# Mutating a minibinder against a Finegoldia magna protein

The target is the [Fe-Fe] hydrogenase large subunit C-terminal domain-containing protein from Finegoldia magna, possibly one domain of it.

Target sequence: MILSNILLIFGSSGGVLEAAVRTAYNMLTGDDLEQLEFKELKEMKGIKESSIEILGKEVKVAVASGLANARRLLERIRDGKAHYEIIEIMACAL

Starting binder sequence: SVEEFVEAAAELAGDENGVEAVKFANVASPEELREEMERIERFVPRRLRRALRRGRPFVFQEPIPLISSPELLDVLIDFVDNMERIFRAAQ

Predicted complex (target, then binder):
């Protein structure tokens, strides 16, 4: 069975996804990943996306700030309007 | 491969960052994910309150299988709604 590549991270602060991605990129390629540039979606404030190329394949990632934005992002994926390999949900309890 | 990349990122995001983490069981179906959600609802409030008292992030980490399935996404959306309720109650 092919597992989905969506990783959900619930945290109190951002940056966990970027740090993990940068390190994994280095481990798999031997190169340093330059700064990931996240772009906020025009229609959905609080959701940012980026992509990287690894071994000739595009890997799309997204970060949602807050559970309401996470819901909207998941709805877009369900409706076939978006596709991401890794999603971080920044659900701050404080 | 992309799978290797995602697995590496998940491992690095969790155990090695000193976060309070709850991992999903490996789930293959919407029914299994619902069962996992029910299990988590029983223990997450205590774990979340502990993380808040210690000033640590609270993390759920797991590759979720079958994300291309609309049924699985519906279950995941319900899970996000339940987590929002739990987070509000803990504050």
């Amino acid at each position: 069975m092919i597992l989905s590549n969506i990783l959900l991270i619930f945290g109190s602060s951002g940056g966990v996804l970027e740090a993990a991605v940068r390190t994994a990129y280095n481990m798999l390629t031997g190169d340093d990943l330059e700064q990931l540039e996240f772009k906020e979606l025009k229609e959905m404030k609080g959701i940012k996306e980026s992509s990287i190329e690894i071994l000739g394949k595009e890997v799309k990632v997204a970060v949602a700030s807050g559970l309401a934005n996470a819901r909207r992002l998941l709805e877009r994926i369900r409706d076939g309007k978006a596709h991401y390999e890794i999603i971080e949900i920044m659900a701050c309890a404080l | 491969s992309v799978e290797e990349f995602v697995e590496a990122a998940a491992e690095l995001a969790g155990d090695e960052n000193g976060v309070e983490a709850v991992k999903f069981a490996n789930v293959a179906s919407p029914e299994e994910l619902r069962e996992e959600m029910e299990r988590i609802e029983r223990f997450v409030p205590r774990r979340l309150r502990r993380a808040l008292r210690r000033g640590r992030p609270f993390v759920f980490q797991e590759p979720i299988p079958l994300i291309s399935s609309p049924e699985l996404l519906d279950v995941l959306i319900d899970f996000v709604d339940n987590m929002e309720r739990i987070f509000r109650a803990a504050q």

All structures and binding outcomes here are computed predictions, not measurements.

## 1. Ala13Ser, Phe87Glu

Set against the starting binder, its parent, the Ala13Ser/Phe87Glu variant shows inferior predicted binding. Binder Ala13 originally rests on target Ile9, and binder Phe87 on target Ala91. The variant cannot be placed reliably, but added polarity may suit these nonpolar contacts poorly.

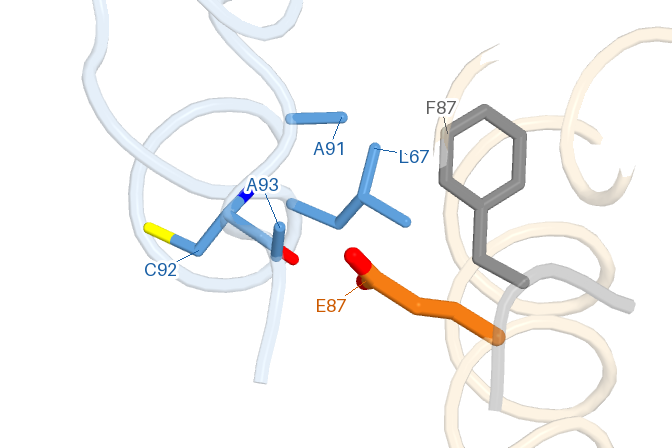
Phe87Glu near target Leu67 and Ala91, with the old side chain gray, the new one orange and target residues blue. Throughout, dashed lines are the polar contacts of just the one model drawn; the description keeps to bonds found in a majority of the models.

## 2. Ala10Val, Val80Met

Ala10Val with Val80Met weakens predicted binding. The original side chains meet target Leu7 and Leu67, respectively. Both replacements are hydrophobic but larger, so crowding is plausible, although the modelled complex is too uncertain to show it.

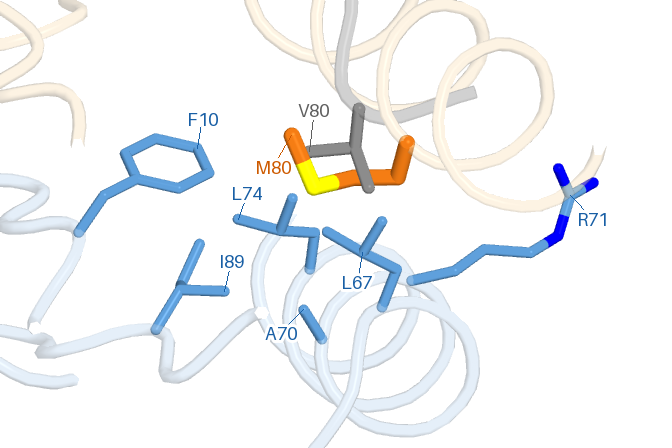
Val80Met among target Leu67, Arg71 and Leu74.

## 3. Ala9Val, Leu66Ala

The Ala9Val/Leu66Ala variant is predicted to engage the target about as strongly as the parent. Binder Val9 fits against target Leu7, Ala20, Val21 and Ile86, where alanine made only glancing contacts. Binder position 66 stays peripheral, while binder Ile64 loses its packing against target Leu8, perhaps offsetting the gain. Neither mutation is kept.

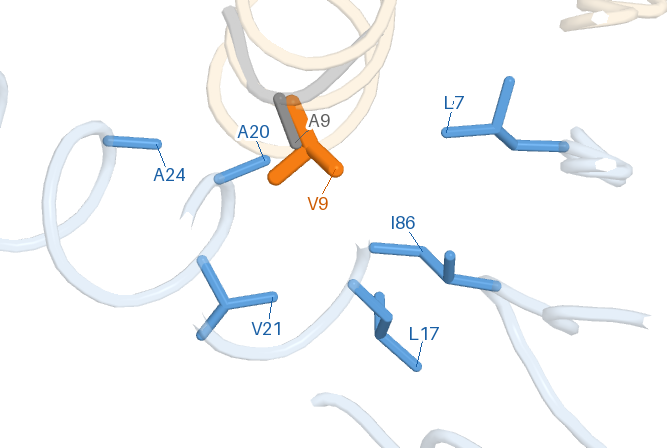
Ala9Val beside target Leu7, Ala20, Val21 and Ile86.

## 4. Leu73Lys, Glu84Gln

Leu73Lys with Glu84Gln: a far worse binder, by prediction. Binder Leu73 lies against target Ile77 and Arg78, and binder Glu84 against target Leu67. No dependable arrangement emerges for the variant, but lysine may both sacrifice hydrophobic packing and repel the arginine.

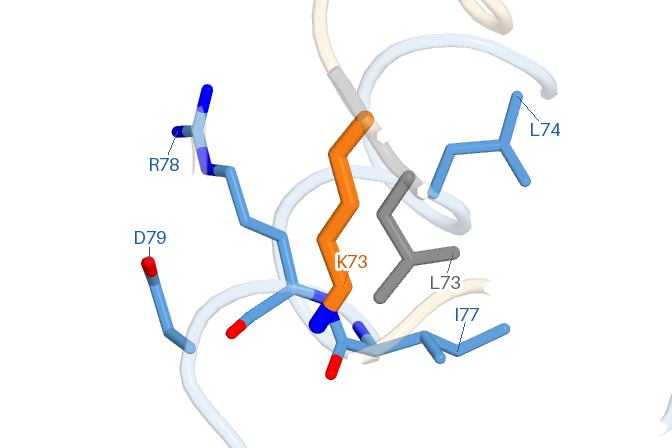
Leu73Lys near target Ile77 and Arg78.

## 5. Leu52Ala, Arg56Gln, Ile67Val

With Leu52Ala, Arg56Gln and Ile67Val, the modelled complex seems about as tightly bound. Shortening binder Ile67 gives up target Ile6, but binder Leu66 settles against target Ser4, possibly compensating. Binder position 52 makes no lasting contact either way, and Arg56Gln loses only a faint one with target Ser12. The parent stays.

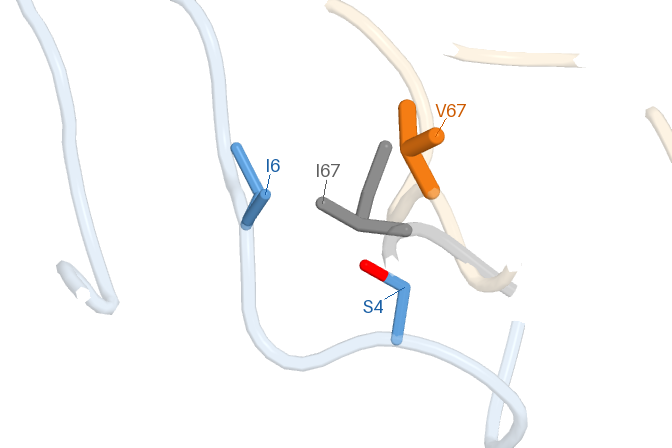
Ile67Val beside target Ser4 and Ile6.

## 6. Leu73Phe, Phe87Val

Given Leu73Phe and Phe87Val, affinity is expected to decrease. The new contacts are uncertain. A rigid ring may fit target Ile77 and Arg78 less well than leucine does, while valine may be too short to replace phenylalanine against target Ala91.

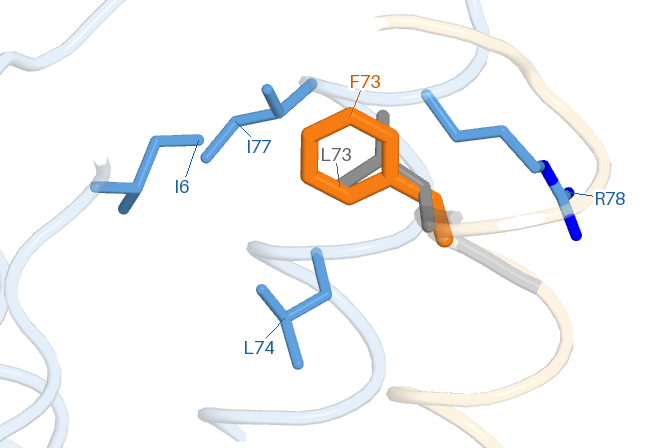
Leu73Phe near target Leu74, Ile77 and Arg78.

## 7. Ala9Phe, Ala10Trp, Ile64Ser

Compared with the parent, the Ala9Phe/Ala10Trp/Ile64Ser variant has far inferior predicted binding and no trustworthy placement. Both binder alanines sit by target Leu7, where large rings may not fit. Binder Ile64 forms a backbone hydrogen bond with target Ile6 and leans on target Leu8. Serine could keep that bond but offers little hydrophobic surface.

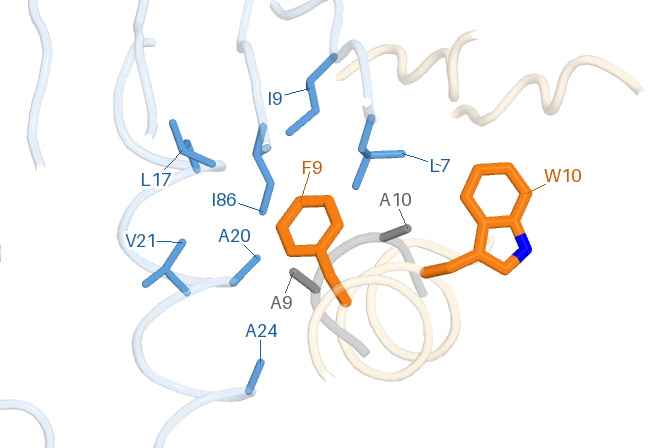
Ala9Phe and Ala10Trp near target Leu7, Ile9, Ala20 and Ile86.

## 8. Ile67Gln, Gln91Met

Ile67Gln with Gln91Met is predicted to weaken binding. In the parent, binder Ile67 contacts target Ile6, and the terminal binder Gln91 grazes target Leu94. The variant's geometry is unresolved, though exchanging a hydrophobic contact for a polar amide may contribute.

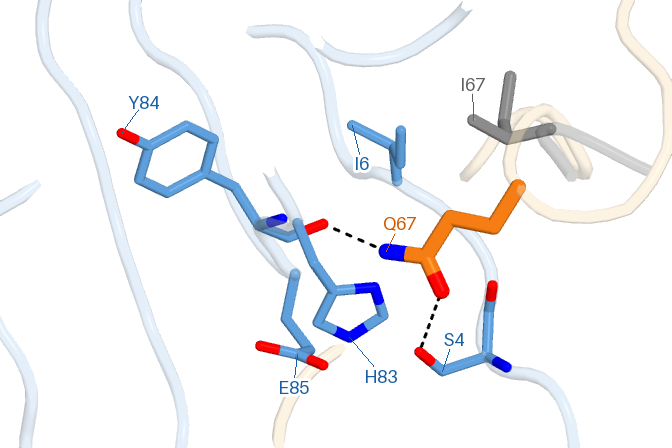
Ile67Gln near target Ser4, Ile6 and Tyr84.

## 9. Leu48Ser, Gln91Tyr

The Leu48Ser/Gln91Tyr variant is expected to engage the target less strongly than the parent. Binder Leu48 has no consistent target partner, binder Gln91 only brushes target Leu94, and the variant lacks a reliable model. The contacts do not explain this loss.

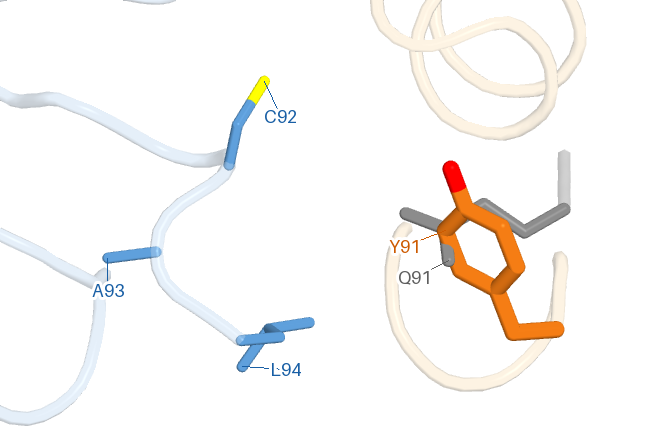
Gln91Tyr beside target Cys92, Ala93 and Leu94.

## 10. Leu76Ile, Phe79Leu, Glu84Pro

Leu76Ile, Phe79Leu and Glu84Pro: a much poorer predicted binder. The original residues, all in the binder's third helix, meet target Leu8, Phe10 and Leu67, respectively. Their replacements cannot be positioned with confidence. Proline may disrupt the helix, and the other two mutations may loosen its packing.

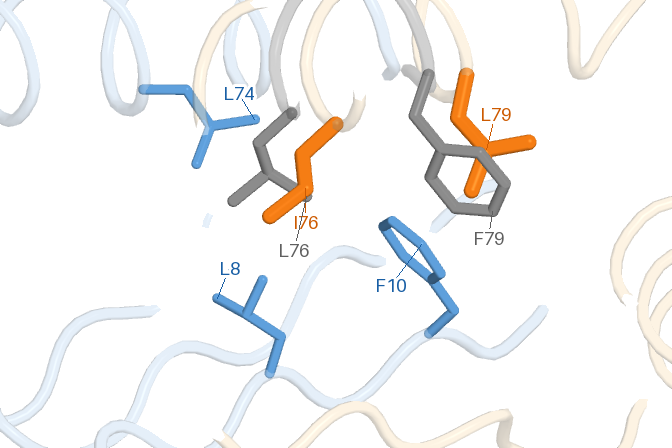
Leu76Ile and Phe79Leu near target Leu8, Phe10 and Leu74.

## 11. Pro45Ala, Met83Leu, Phe87Tyr

With Pro45Ala, Met83Leu and Phe87Tyr, the modelled complex seems more tightly bound. Binder Leu83 packs against target Phe10 and Leu67, whereas methionine scarcely reached the latter. Binder position 87 stays aromatic and trades target Ala91 for Leu67, Cys92 and Ala93.

Better coverage of this nonpolar patch may explain the gain, although binder Ala45, without steady target contact, could also stabilize the second helix. All three mutations carry forward.

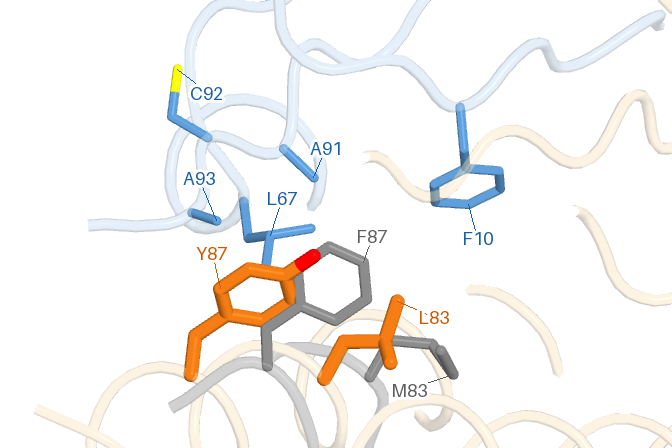
Phe87Tyr and Met83Leu near target Phe10, Leu67, Cys92 and Ala93.

## 12. Glu16Gln, Pro65Asn, Pro70Gly

Following Glu16Gln, Pro65Asn and Pro70Gly, affinity is predicted to fall. Binder Gln16 and Asn65 make only marginal contacts, while binder Gly70 loses proline's packing against target Met1 and Leu3. Binder Ile64 also loses a backbone hydrogen bond to target Leu8. Removing two prolines may leave this stretch too flexible.

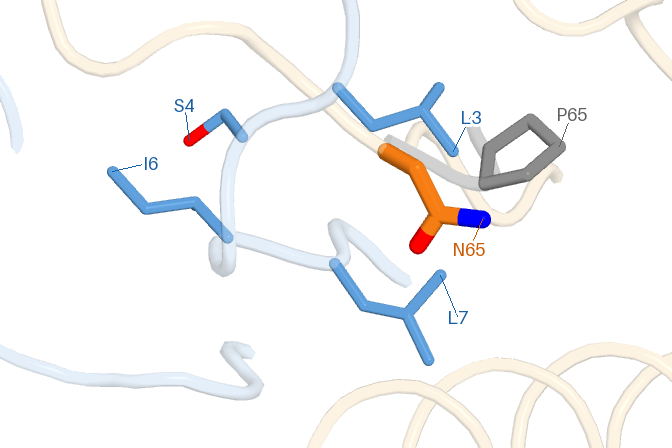
Pro65Asn beside target Ser4, Ile6 and Leu7.

## 13. Ala28Pro, Glu62Leu

Set against the parent, the Ala28Pro/Glu62Leu variant shows superior predicted binding. The binder shifts, and its strand residue 62 switches backbone hydrogen bonding from target Phe10 to Ile87. The new leucine nestles against target Ile87 and Ile89, which plausibly favor it over a charged glutamate.

Binder Pro28 only skims target Ile6 but might stiffen its own loop, so neither mutation earns sole credit. Both join the parent.

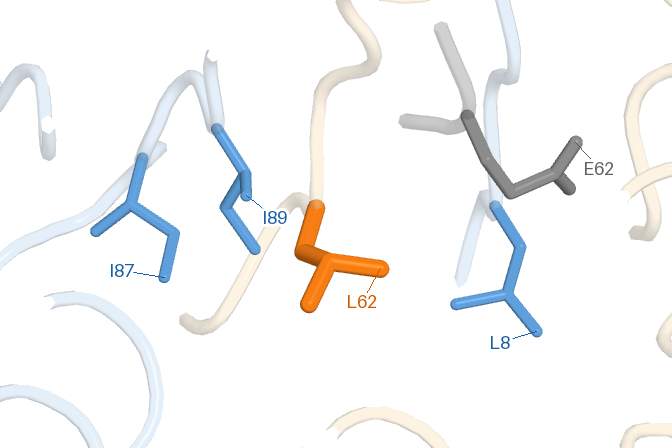
Glu62Leu near target Leu8, Ile87 and Ile89, with the old binder overlaid on the new pose.

## 14. Val59Ser, Ser68Pro

Val59Ser with Ser68Pro strengthens predicted binding. Binder Ser59 gives up valine's contacts with target Gly14 and Glu88, keeps target Met90 and gains a backbone hydrogen bond with target Gly11. A smaller side chain may let the backbones approach, while binder Pro68, with no persistent target contact, may restrain its loop. Both are retained.

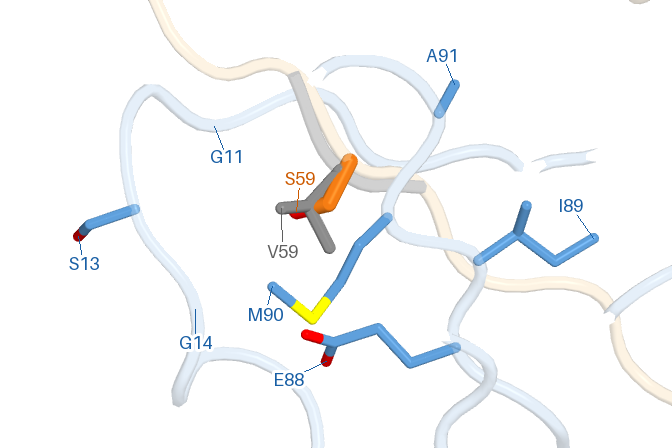
Val59Ser among target Gly11, Gly14, Glu88 and Met90.

## 15. Ser59Thr, Pro63Tyr

The Ser59Thr/Pro63Tyr variant is predicted to engage the target less strongly than the parent. Binder Thr59 keeps the bond to target Gly11 but loses target Met90. Binder Tyr63 replaces proline's packing against target Leu7 with a backbone bond and reaches target Ile9, Leu17 and Ile86. However, binder Leu52 and Phe58 lose their packing and backbone bond, respectively, to target Cys92. The losses may outweigh the gains.

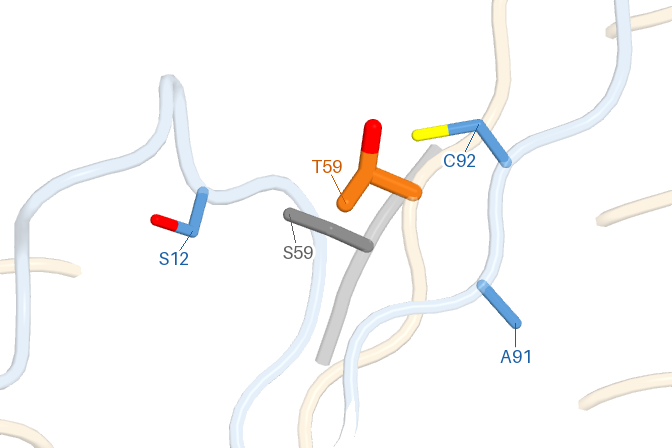
Ser59Thr near target Ser12, Ala91 and Cys92, with the old binder overlaid on the new pose.

## 16. Leu12Ile, Ile64Leu

Leu12Ile with Ile64Leu: essentially no change in predicted binding. Binder position 12 still covers target Ala20, Thr23 and Ala24. Binder Leu64 loses target Ile77 but keeps target Tyr84 and the backbone bond to target Glu85. Both sites appear to accept either isomer, and the parent stays.

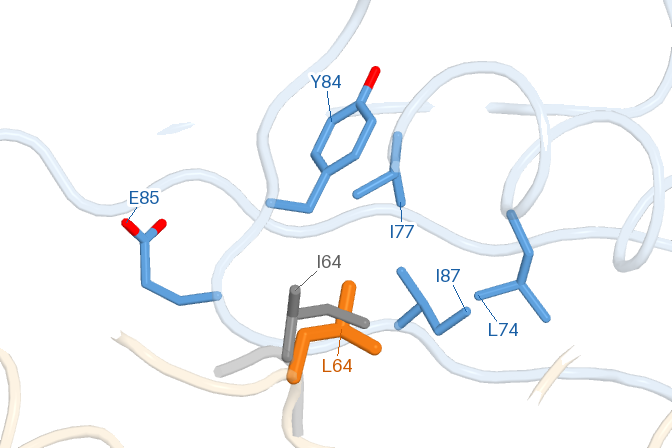
Ile64Leu beside target Ile77, Tyr84 and Glu85.

## 17. Phe5Tyr, Ala13Ile, Glu84Arg

With Phe5Tyr, Ala13Ile and Glu84Arg, the modelled complex seems about as tightly bound. Of phenylalanine's broad hydrophobic patch, binder Tyr5 retains only target Ala24, while binder position 13 remains marginal. Binder Arg84 keeps target Leu67 but approaches the like-charged target Arg71.

The binder also shifts, and a new hydrogen bond from its Ser59 to target Glu88 may partly compensate. None of the mutations is adopted.

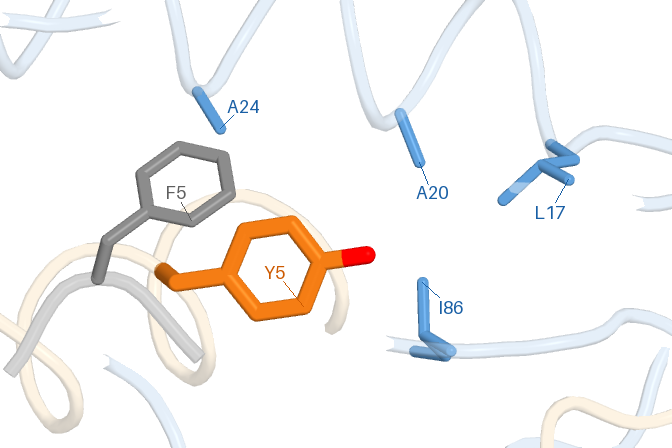
Phe5Tyr near target Ala20, Ala24 and Ile86, with the old binder overlaid on the new pose.

## 18. Val19Ile, Leu33Phe

Given Val19Ile and Leu33Phe, affinity is expected to stay roughly level. Binder Ile19 meets target Leu8 and Phe10 as valine did, and binder Phe33 firms up a slight contact with target Ile6. The extra hydrophobic bulk apparently adds little, and the parent is kept.

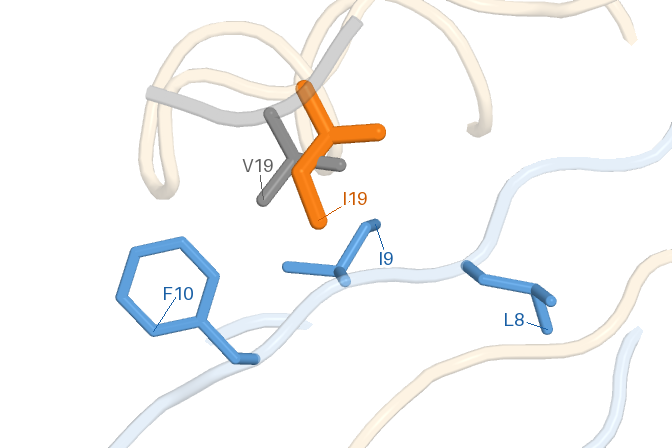
Val19Ile beside target Leu8, Ile9 and Phe10.

## Final design and target preferences

The best design comes from round 14 and carries Ala28Pro, Pro45Ala, Val59Ser, Glu62Leu, Ser68Pro, Met83Leu and Phe87Tyr. Its interface is modelled with confidence, and its predicted binding is far better than the starting binder's.

Final sequence: SVEEFVEAAAELAGDENGVEAVKFANVPSPEELREEMERIERFVARRLRRALRRGRPFSFQLPIPLIPSPELLDVLIDFVDNLERIYRAAQ

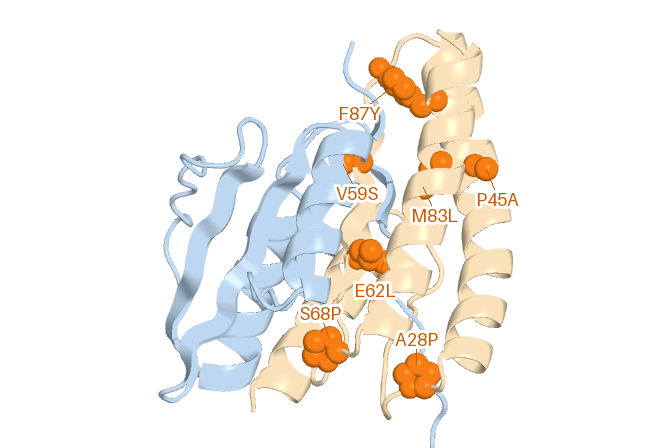
The final complex, with the target pale blue, the binder pale orange and side chains differing from the start as orange spheres.

The predictions favor a binder strand, residues 58 to 62, whose backbone bonds to target Gly11, Ile87, Ile89, Ala91 and Cys92. It carries aromatic rings at 58 and 60, a small serine at 59 and a hydrophobic leucine at 62.

Nonpolar packing surrounds this strand. Binder Phe5 and Leu12 cover the target helix around Ala24, and binder Val19 meets target Leu8 and Phe10. Aliphatic binder residues at 73, 76, 77, 80 and 83 line the target helix from Leu67 to Arg78, where binder Asp74 and Asp81 form salt bridges with target Arg78 and Arg71, respectively. An aromatic residue at binder position 87 also fares best, although it is not a main final contact.

Because every round combines mutations, individual preferences remain inferences. With that caution, the predictions favor binders that avoid large rings at 9, added bulk at 10, lysine or phenylalanine at 73, polar residues at 64 and 67, proline at 84, and loss of the prolines at 63, 65 and 70.